The target is the DUF7661 domain-containing protein from Gammaproteobacteria, and the binder is a nanobody. Both chains are numbered sequentially from the first residue shown.

Target sequence: MRLFFNVFGNKMSVERKGEEWLLYQESDTSIRRRVYDIYIPSDIDCDQLAQYLADMYHENATERFSSVEKIKP

Starting nanobody sequence: QVKLQESGGGLVQPGGSLRLSCASSVPVFSFIWMGWYRQAPGKQRELVAGIARHGSAYYADSVKGRFTISRDDAKNTVFLQMNSLTTEDTAVYYCNAHEVISGSYGPYWGQGTQVTVSS

The site poses a mixed chemical problem. One stretch of the target, R34 to I44, offers greasy and aromatic surface (Y36, I38, Y39, P41, I44) interrupted by acids (D37, D43). Beside it, helical residues Q48, Y52, D55, M56 and H58 add another patch, and E20 contributes a negative charge from a neighboring strand. A binder has to cover the rings and aliphatic groups while giving the polar groups suitable partners.

The starting nanobody does this with all three binding loops and some framework. In CDR1, I32 lies against target D37 and I38, and W33 against Y39 and P41. In CDR2, H54 and S56 hydrogen-bond to the backbone of M56, S56 also bonds to H58, and Y58 covers I44 and Y52. CDR3 places H98 on Y39, with a hydrogen bond as well. From the framework, Y37 bonds to D43 and L47 rests on P41.

The structures and the binding outcomes described here are all computed; none has been measured in an experiment.

## Candidate 1: I32T, S56Y, Y59L, V100L

These four substitutions, one in CDR1, two in CDR2 and one in CDR3, are together disfavored by the calculation against the starting design, which remains the template. In the template, I32 sits on target D37 and I38, while S56 bonds to the backbone of M56 and to H58. Y59 and V100 have no lasting contact with the target. The model gives no reliable placement for the new side chains. Tyrosine is much bulkier than serine, so S56Y may disturb a closely fitted spot, but the shared result cannot be pinned on it.

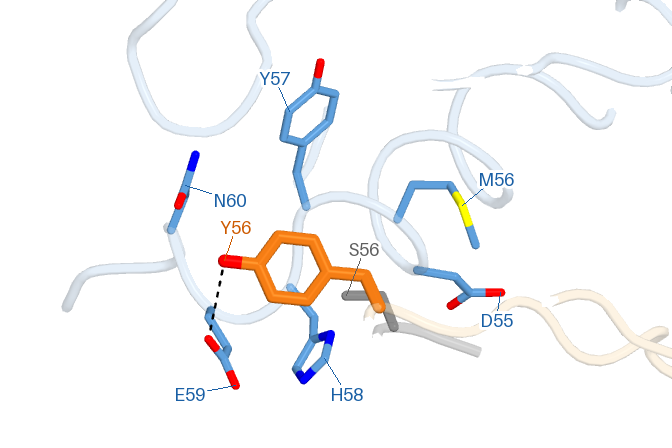
Close-up of S56Y near target M56 and H58, with the old side chain in gray, the new one in orange and the target's residues in blue. Only one of the repeated predictions is pictured each time, with dashes for its possible hydrogen bonds; the discussion ignores those that don't recur across predictions.

## Candidate 2: H98L

This single substitution in CDR3 is strongly disfavored by the calculation, and the template is unchanged. H98 both hydrogen-bonds to target Y39 and lies against it. Leucine cannot make that bond, though it is greasy enough to rest on a tyrosine ring. With no trustworthy pose for the variant, the contacts do not account for so large a predicted drop.

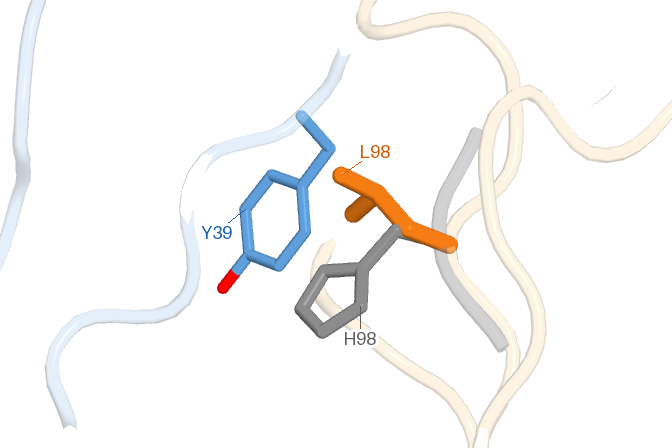
Close-up of H98L beside target Y39, with the variant laid onto the earlier design's pose.

## Candidate 3: I32V, W33Y, Y58W, G103D

Changing two CDR1 residues, one in CDR2 and one in CDR3, this set is favored by the calculation. All four substitutions carry forward into a new template.

V32 keeps its contact with target D37 but gives up I38. Y33 covers Y39 and P41, just as tryptophan did. W58 still covers I44 and Y52 and now reaches D55 too. The most visible change is at 103, where glycine had no steady partner: D103 forms a backbone hydrogen bond to R34 and a side-chain hydrogen bond to Y36. Added polar contact in CDR3 is a plausible source of the gain, but the four changes arrive together and none can claim it alone.

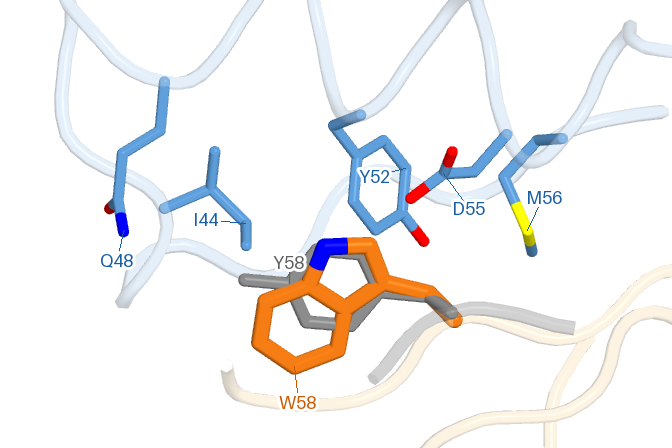
Close-up of Y58W near target I44, Y52 and D55.

## Candidate 4: S104P

Proline at this CDR3 position is strongly disfavored by the calculation, so the template stands. In the current template S104 hydrogen-bonds to target E20. Proline's side chain has no polar group to replace serine's hydroxyl, which probably contributes to the loss. The variant has no dependable pose, so any wider effect on the loop stays hidden.

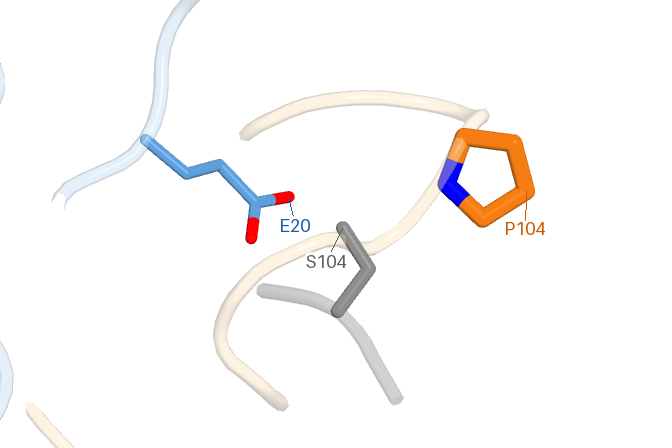
Close-up of S104P near target E20, with the variant laid onto the earlier design's pose.

## Candidate 5: D103V

Here the recently introduced CDR3 aspartate is replaced by valine, a change strongly disfavored by the calculation. The template keeps D103, with its backbone bond to target R34 and its side-chain bond to target Y36. Valine's hydrocarbon side chain cannot form the second of these, a likely part of the cost. The model offers no reliable view of what the variant does instead.

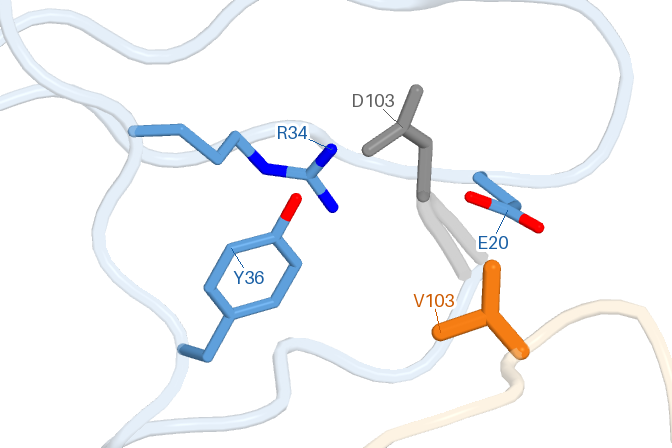
Close-up of D103V near target R34 and Y36, with the variant laid onto the earlier design's pose.

## Candidate 6: Y33S, H98D, S102P, S104N

One CDR1 and three CDR3 substitutions are combined, and the calculation strongly disfavors the set. Nothing carries forward. In the template, Y33 rests on target Y39 and P41, H98 bonds to and covers Y39, S102 grazes Y36, and S104 bonds to E20. The variant's placement is not dependable. Serine is too small to cover what a tyrosine ring covers, so Y33S may well hurt, but the shares of the four changes cannot be separated.

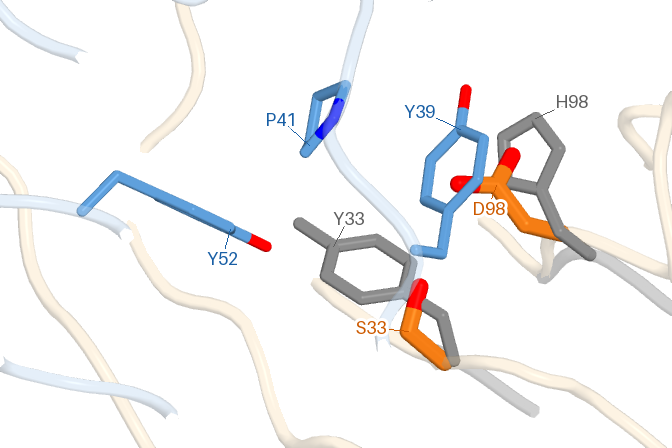
Close-up of Y33S and H98D near target Y39 and P41, with the variant laid onto the earlier design's pose.

## Candidate 7: P107K

Replacing this CDR3 proline with lysine is favored by the calculation, and K107 joins the template. P107 had no steady target contact; K107 comes just within reach of target E20 and Y39. Lysine is positive and E20 negative, so charge attraction is a reasonable explanation, even though the modelled contact is light.

The rest of the loop adjusts. D103 exchanges its backbone bond to R34 and its side-chain bond to Y36 for a backbone bond to Y36. S104 now only grazes Y36.

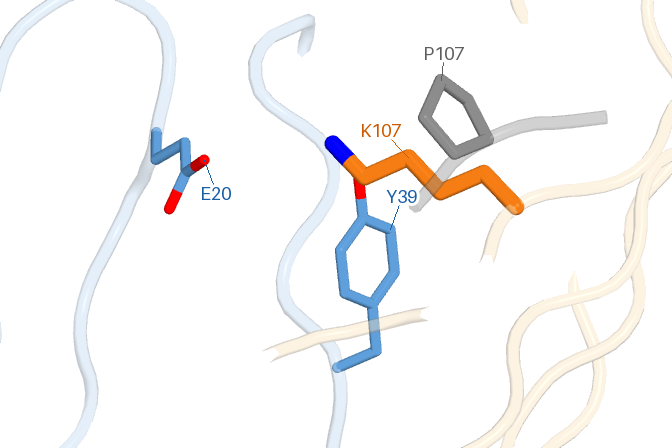
Close-up of P107K near target E20 and Y39.

## Candidate 8: S104P

The same proline substitution is placed on the new template, and again it is disfavored by the calculation, though by a less drastic margin than before. The template keeps S104. This time the serine has little to lose directly, since it only brushes target Y36. The losses appear elsewhere: H98 drops its hydrogen bond to Y39, and D103 its backbone bond to Y36. Proline restricts the backbone, so a disturbed CDR3 is the likeliest reading.

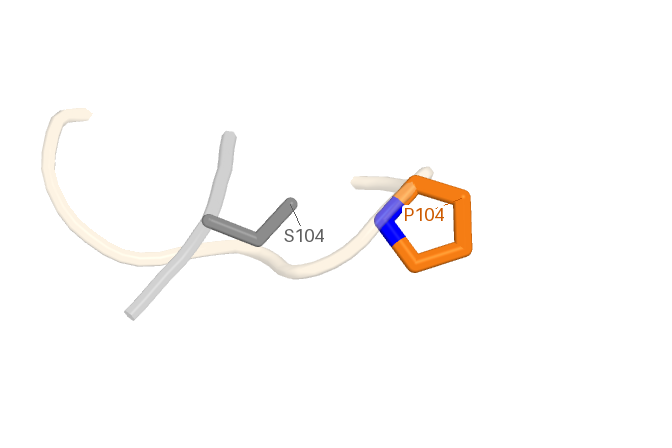
Close-up of S104P, with the old binder laid onto the new pose and no target residue near enough to be drawn.

## Candidate 9: S104N

Asparagine at the same CDR3 position is neither favored nor disfavored by the calculation: it ranks about level with the template, which keeps serine. Both side chains just skim target Y36. Both are also polar and uncharged, which fits the flat result.

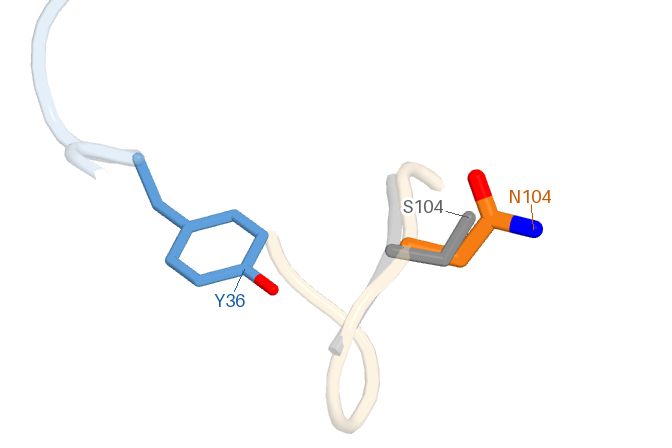
Close-up of S104N near target Y36.

## Candidate 10: H98D

Aspartate in place of the CDR3 histidine is strongly disfavored by the calculation, and H98 stays in the template. D98 still lies against target Y39, but the hydrogen bond to that residue is gone. L47 also loses its contact with D43, and D103 its backbone bond to Y36. A negative charge is a poor match for the face of an aromatic ring, which may explain why keeping the packing is not enough.

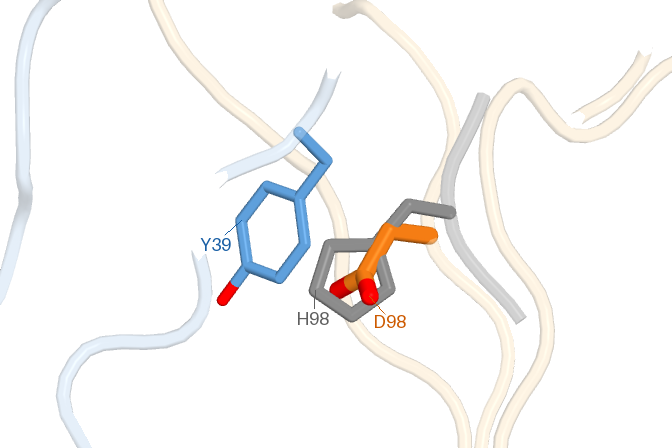
Close-up of H98D beside target Y39.

## Candidate 11: Y105M

Trading this CDR3 tyrosine for methionine is strongly disfavored by the calculation; the template keeps Y105. The tyrosine hydrogen-bonds to the backbone of target Y36 and lies against both Y36 and Y39. Methionine retains only the contact with Y39. New contacts do form in CDR1, V32 with I38 and Y33 with M56, while H98 loses its bond to Y39. Methionine has neither ring nor hydroxyl, so it probably cannot replace what tyrosine supplies here.

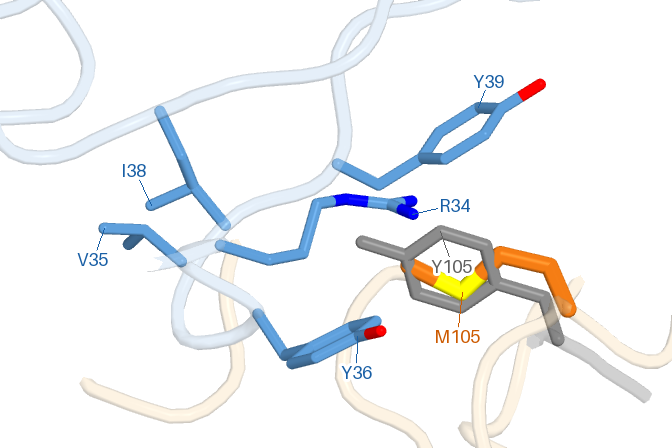
Close-up of Y105M near target Y36 and Y39.

## Candidate 12: Y33T, S56I, D103V, S104R

This set touches all three loops and is strongly disfavored by the calculation, leaving the template as it was. There, Y33 covers target Y39 and P41, S56 bonds to the backbone of M56 and to H58, D103 makes a backbone bond to Y36, and S104 grazes Y36. The variant's pose is too uncertain to read. Isoleucine cannot make serine's side-chain hydrogen bonds, one likely cost among several that cannot be told apart.

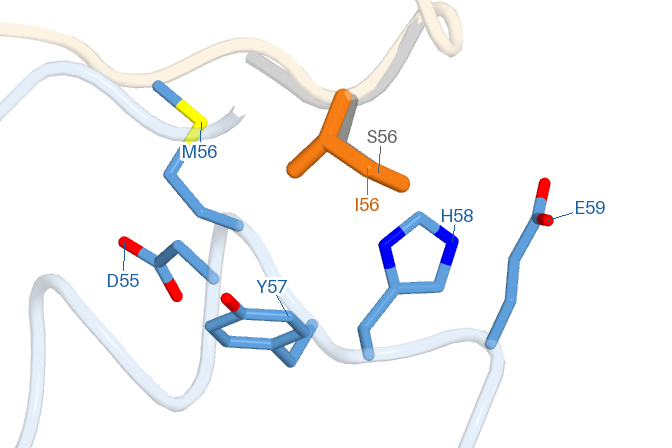
Close-up of S56I near target M56 and H58, with the variant laid onto the earlier design's pose.

## Candidate 13: H98V

Valine at the CDR3 position that faces target Y39 is favored by the calculation, and V98 enters the template. It gives up histidine's hydrogen bond but still lies against Y39. Around it, Y33 gains M56, Y37 adds packing on D43, and L47 reaches I44, while V32 loses D37. A small greasy side chain suits an aromatic neighbor, which may be why the lost bond is affordable.

Leucine is greasy too, yet H98L fared very badly. It was modelled on an earlier template, without K107, so the contrast may reflect side-chain size, the different background, or both.

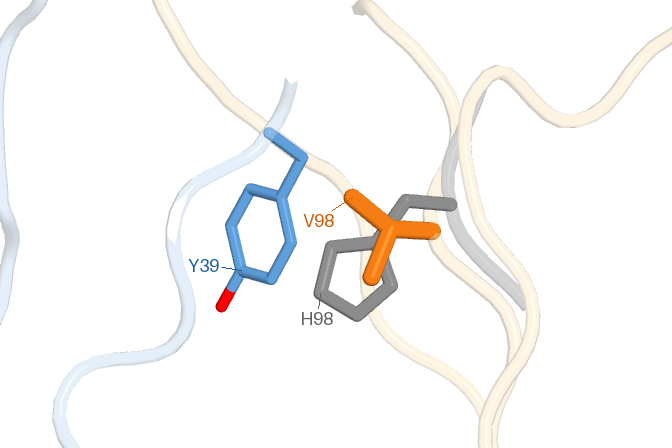
Close-up of H98V beside target Y39.

## Candidate 14: S56A, A57H, V98S, S102D

Two CDR2 and two CDR3 substitutions are made together here, and the calculation strongly disfavors them. The template is retained. A56 still touches target M56 but loses serine's hydrogen bonds to the M56 backbone and to H58, as alanine has no hydroxyl. H57 grazes D55 and M56 much as alanine did, S98 stays against Y39, and D102 finds no steady partner. Y33 also loses M56, and Y37 loses both its bond to D43 and its packing there. The missing hydrogen bonds are a sensible suspect, not an isolated cause.

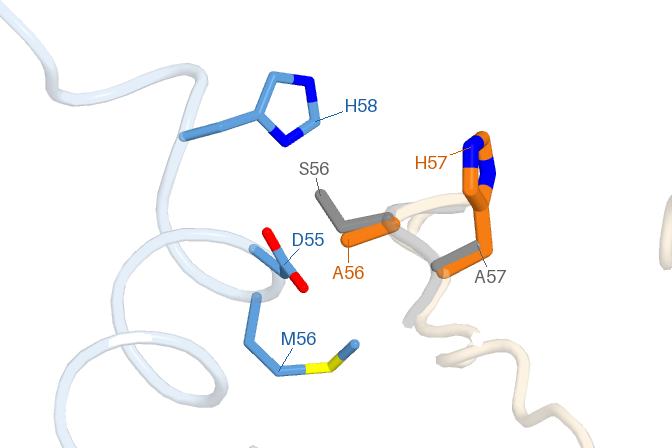
Close-up of S56A and A57H near target D55, M56 and H58.

## Candidate 15: Y33F

Removing only the hydroxyl from this CDR1 tyrosine leaves the calculation indifferent: the candidate is about level with the template, which keeps Y33. F33 still covers target Y39 and P41, though it loses M56, and L47 loses D43 and I44. The shared aromatic ring probably matters more than the hydroxyl.

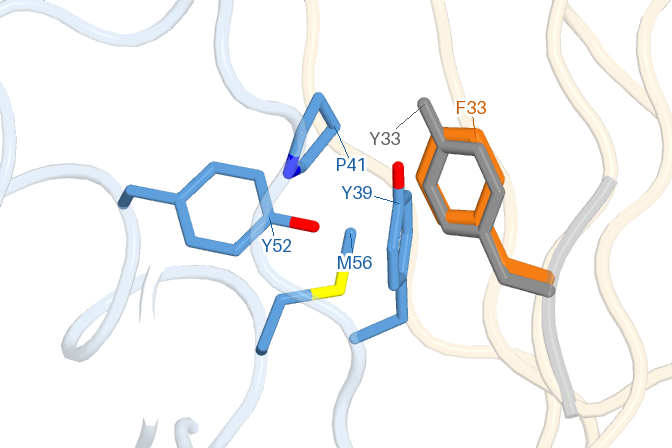
Close-up of Y33F near target Y39, P41 and M56.

## Candidate 16: Y33D

Aspartate at the same CDR1 position is strongly disfavored by the calculation, and the template does not change. D33 touches only target Y39, losing P41 and M56. The whole pose shifts, Y37 loses its bond to and packing on D43, and L47 loses I44. Replacing a ring with a small charged group on this greasy patch is the probable cause.

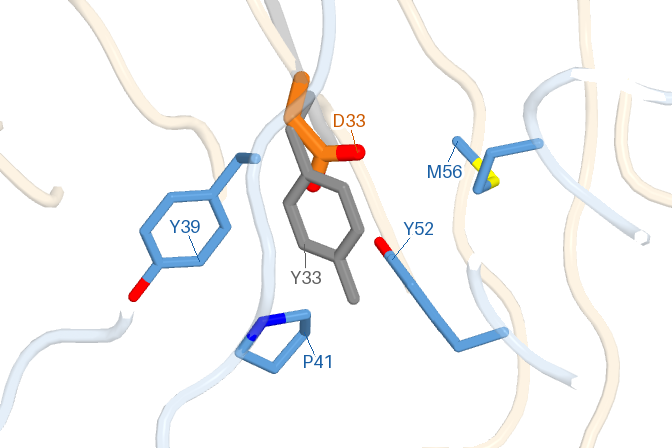
Close-up of Y33D near target Y39, P41 and M56.

## Candidate 17: W58Y

This substitution returns CDR2 position 58 to its original tyrosine. The calculation neither favors nor disfavors it, and the template keeps W58. Either ring covers target I44, Y52 and D55. Some contacts elsewhere disappear, namely Y33 with M56, Y37's bond to D43 and L47 with D43, without a clear predicted penalty. Two large aromatic side chains appear interchangeable here, so tryptophan may have added little to the earlier four-part gain.

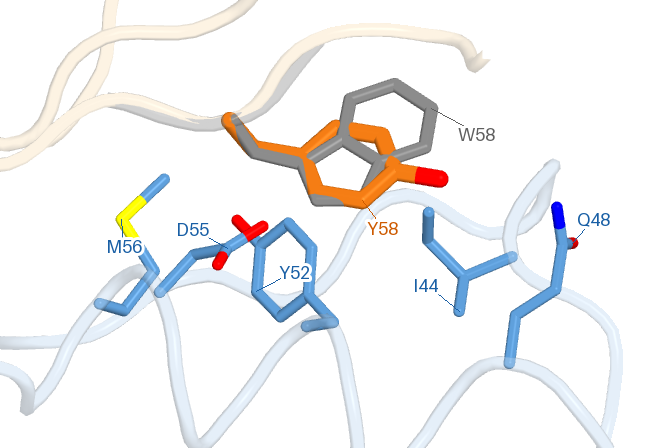
Close-up of W58Y near target I44, Y52 and D55.

## Candidate 18: G50L, I51V, V100L, S102T

Two CDR2 and two CDR3 substitutions are combined, and the set is strongly disfavored by the calculation. The template is kept. L50 gains packing on target P41 and Y52, where G50 only grazed M56. In return, Y33 and L47 both lose P41, and L47 loses I44 as well. V51 gives up a light touch on M56, L100 stays on Y36, and T102 has no steady contact. Y33 picks up I38 and a hydrogen bond to the backbone of Y39, which evidently does not compensate. Leucine is far larger than glycine and may displace its neighbors, though the other changes could contribute.

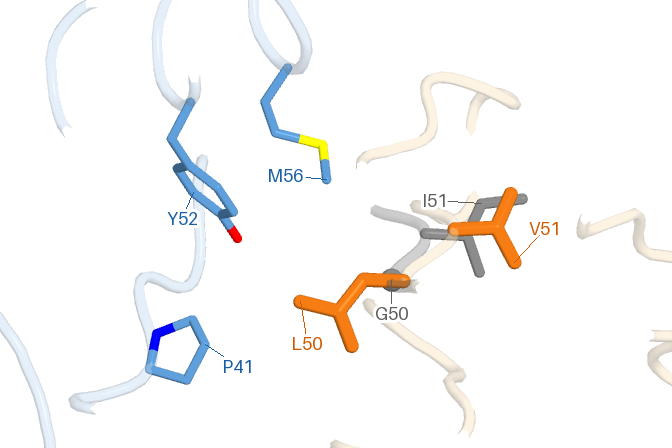
Close-up of G50L and I51V near target P41, Y52 and M56.

## The resulting design

The best design is the template reached with H98V. It differs from the start by I32V, W33Y, Y58W, H98V, G103D and P107K, and the calculation favors it over the start by a large margin.

Final nanobody sequence: QVKLQESGGGLVQPGGSLRLSCASSVPVFSFVYMGWYRQAPGKQRELVAGIARHGSAWYADSVKGRFTISRDDAKNTVFLQMNSLTTEDTAVYYCNAVEVISDSYGKYWGQGTQVTVSS

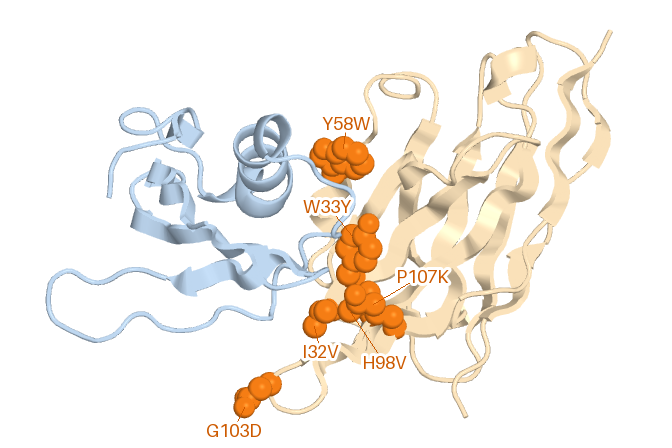
The whole final complex, with the target in pale blue, the binder in pale orange and the side chains that differ from the start as orange spheres.

## What this target wants from a binder

The predictions favor an aromatic side chain at binder position 33, over target Y39 and P41. Tyrosine and phenylalanine rank alike, whereas aspartate is heavily penalized. Position 58 also suits a large ring, tyrosine or tryptophan, against I44, Y52 and D55. At 105, tyrosine covers Y36 and Y39 far better than methionine.

At 98, facing Y39, valine is preferred to histidine and aspartate is a poor choice. Leucine also does badly, but on an earlier background, so greasiness alone is no guarantee.

Charge helps at the edge. Lysine at 107 is favored over proline, and in the final model it forms a salt bridge with E20 and a hydrogen bond to Y39. Aspartate at 103 is worth keeping: valine is strongly disfavored there in the one background where it is tested alone.

Position 104 accepts serine or asparagine, but proline is disfavored in both backgrounds. Serine at 56 bonds to the M56 backbone and to H58. Every set that replaces it does worse, always alongside other changes, so keeping it is prudent rather than proven. The same caution applies to glycine at 50. H54, Y37 and L47 complete the modelled interface with contacts to M56, D43, P41 and I44, but none of the three is itself varied, so their importance remains an inference.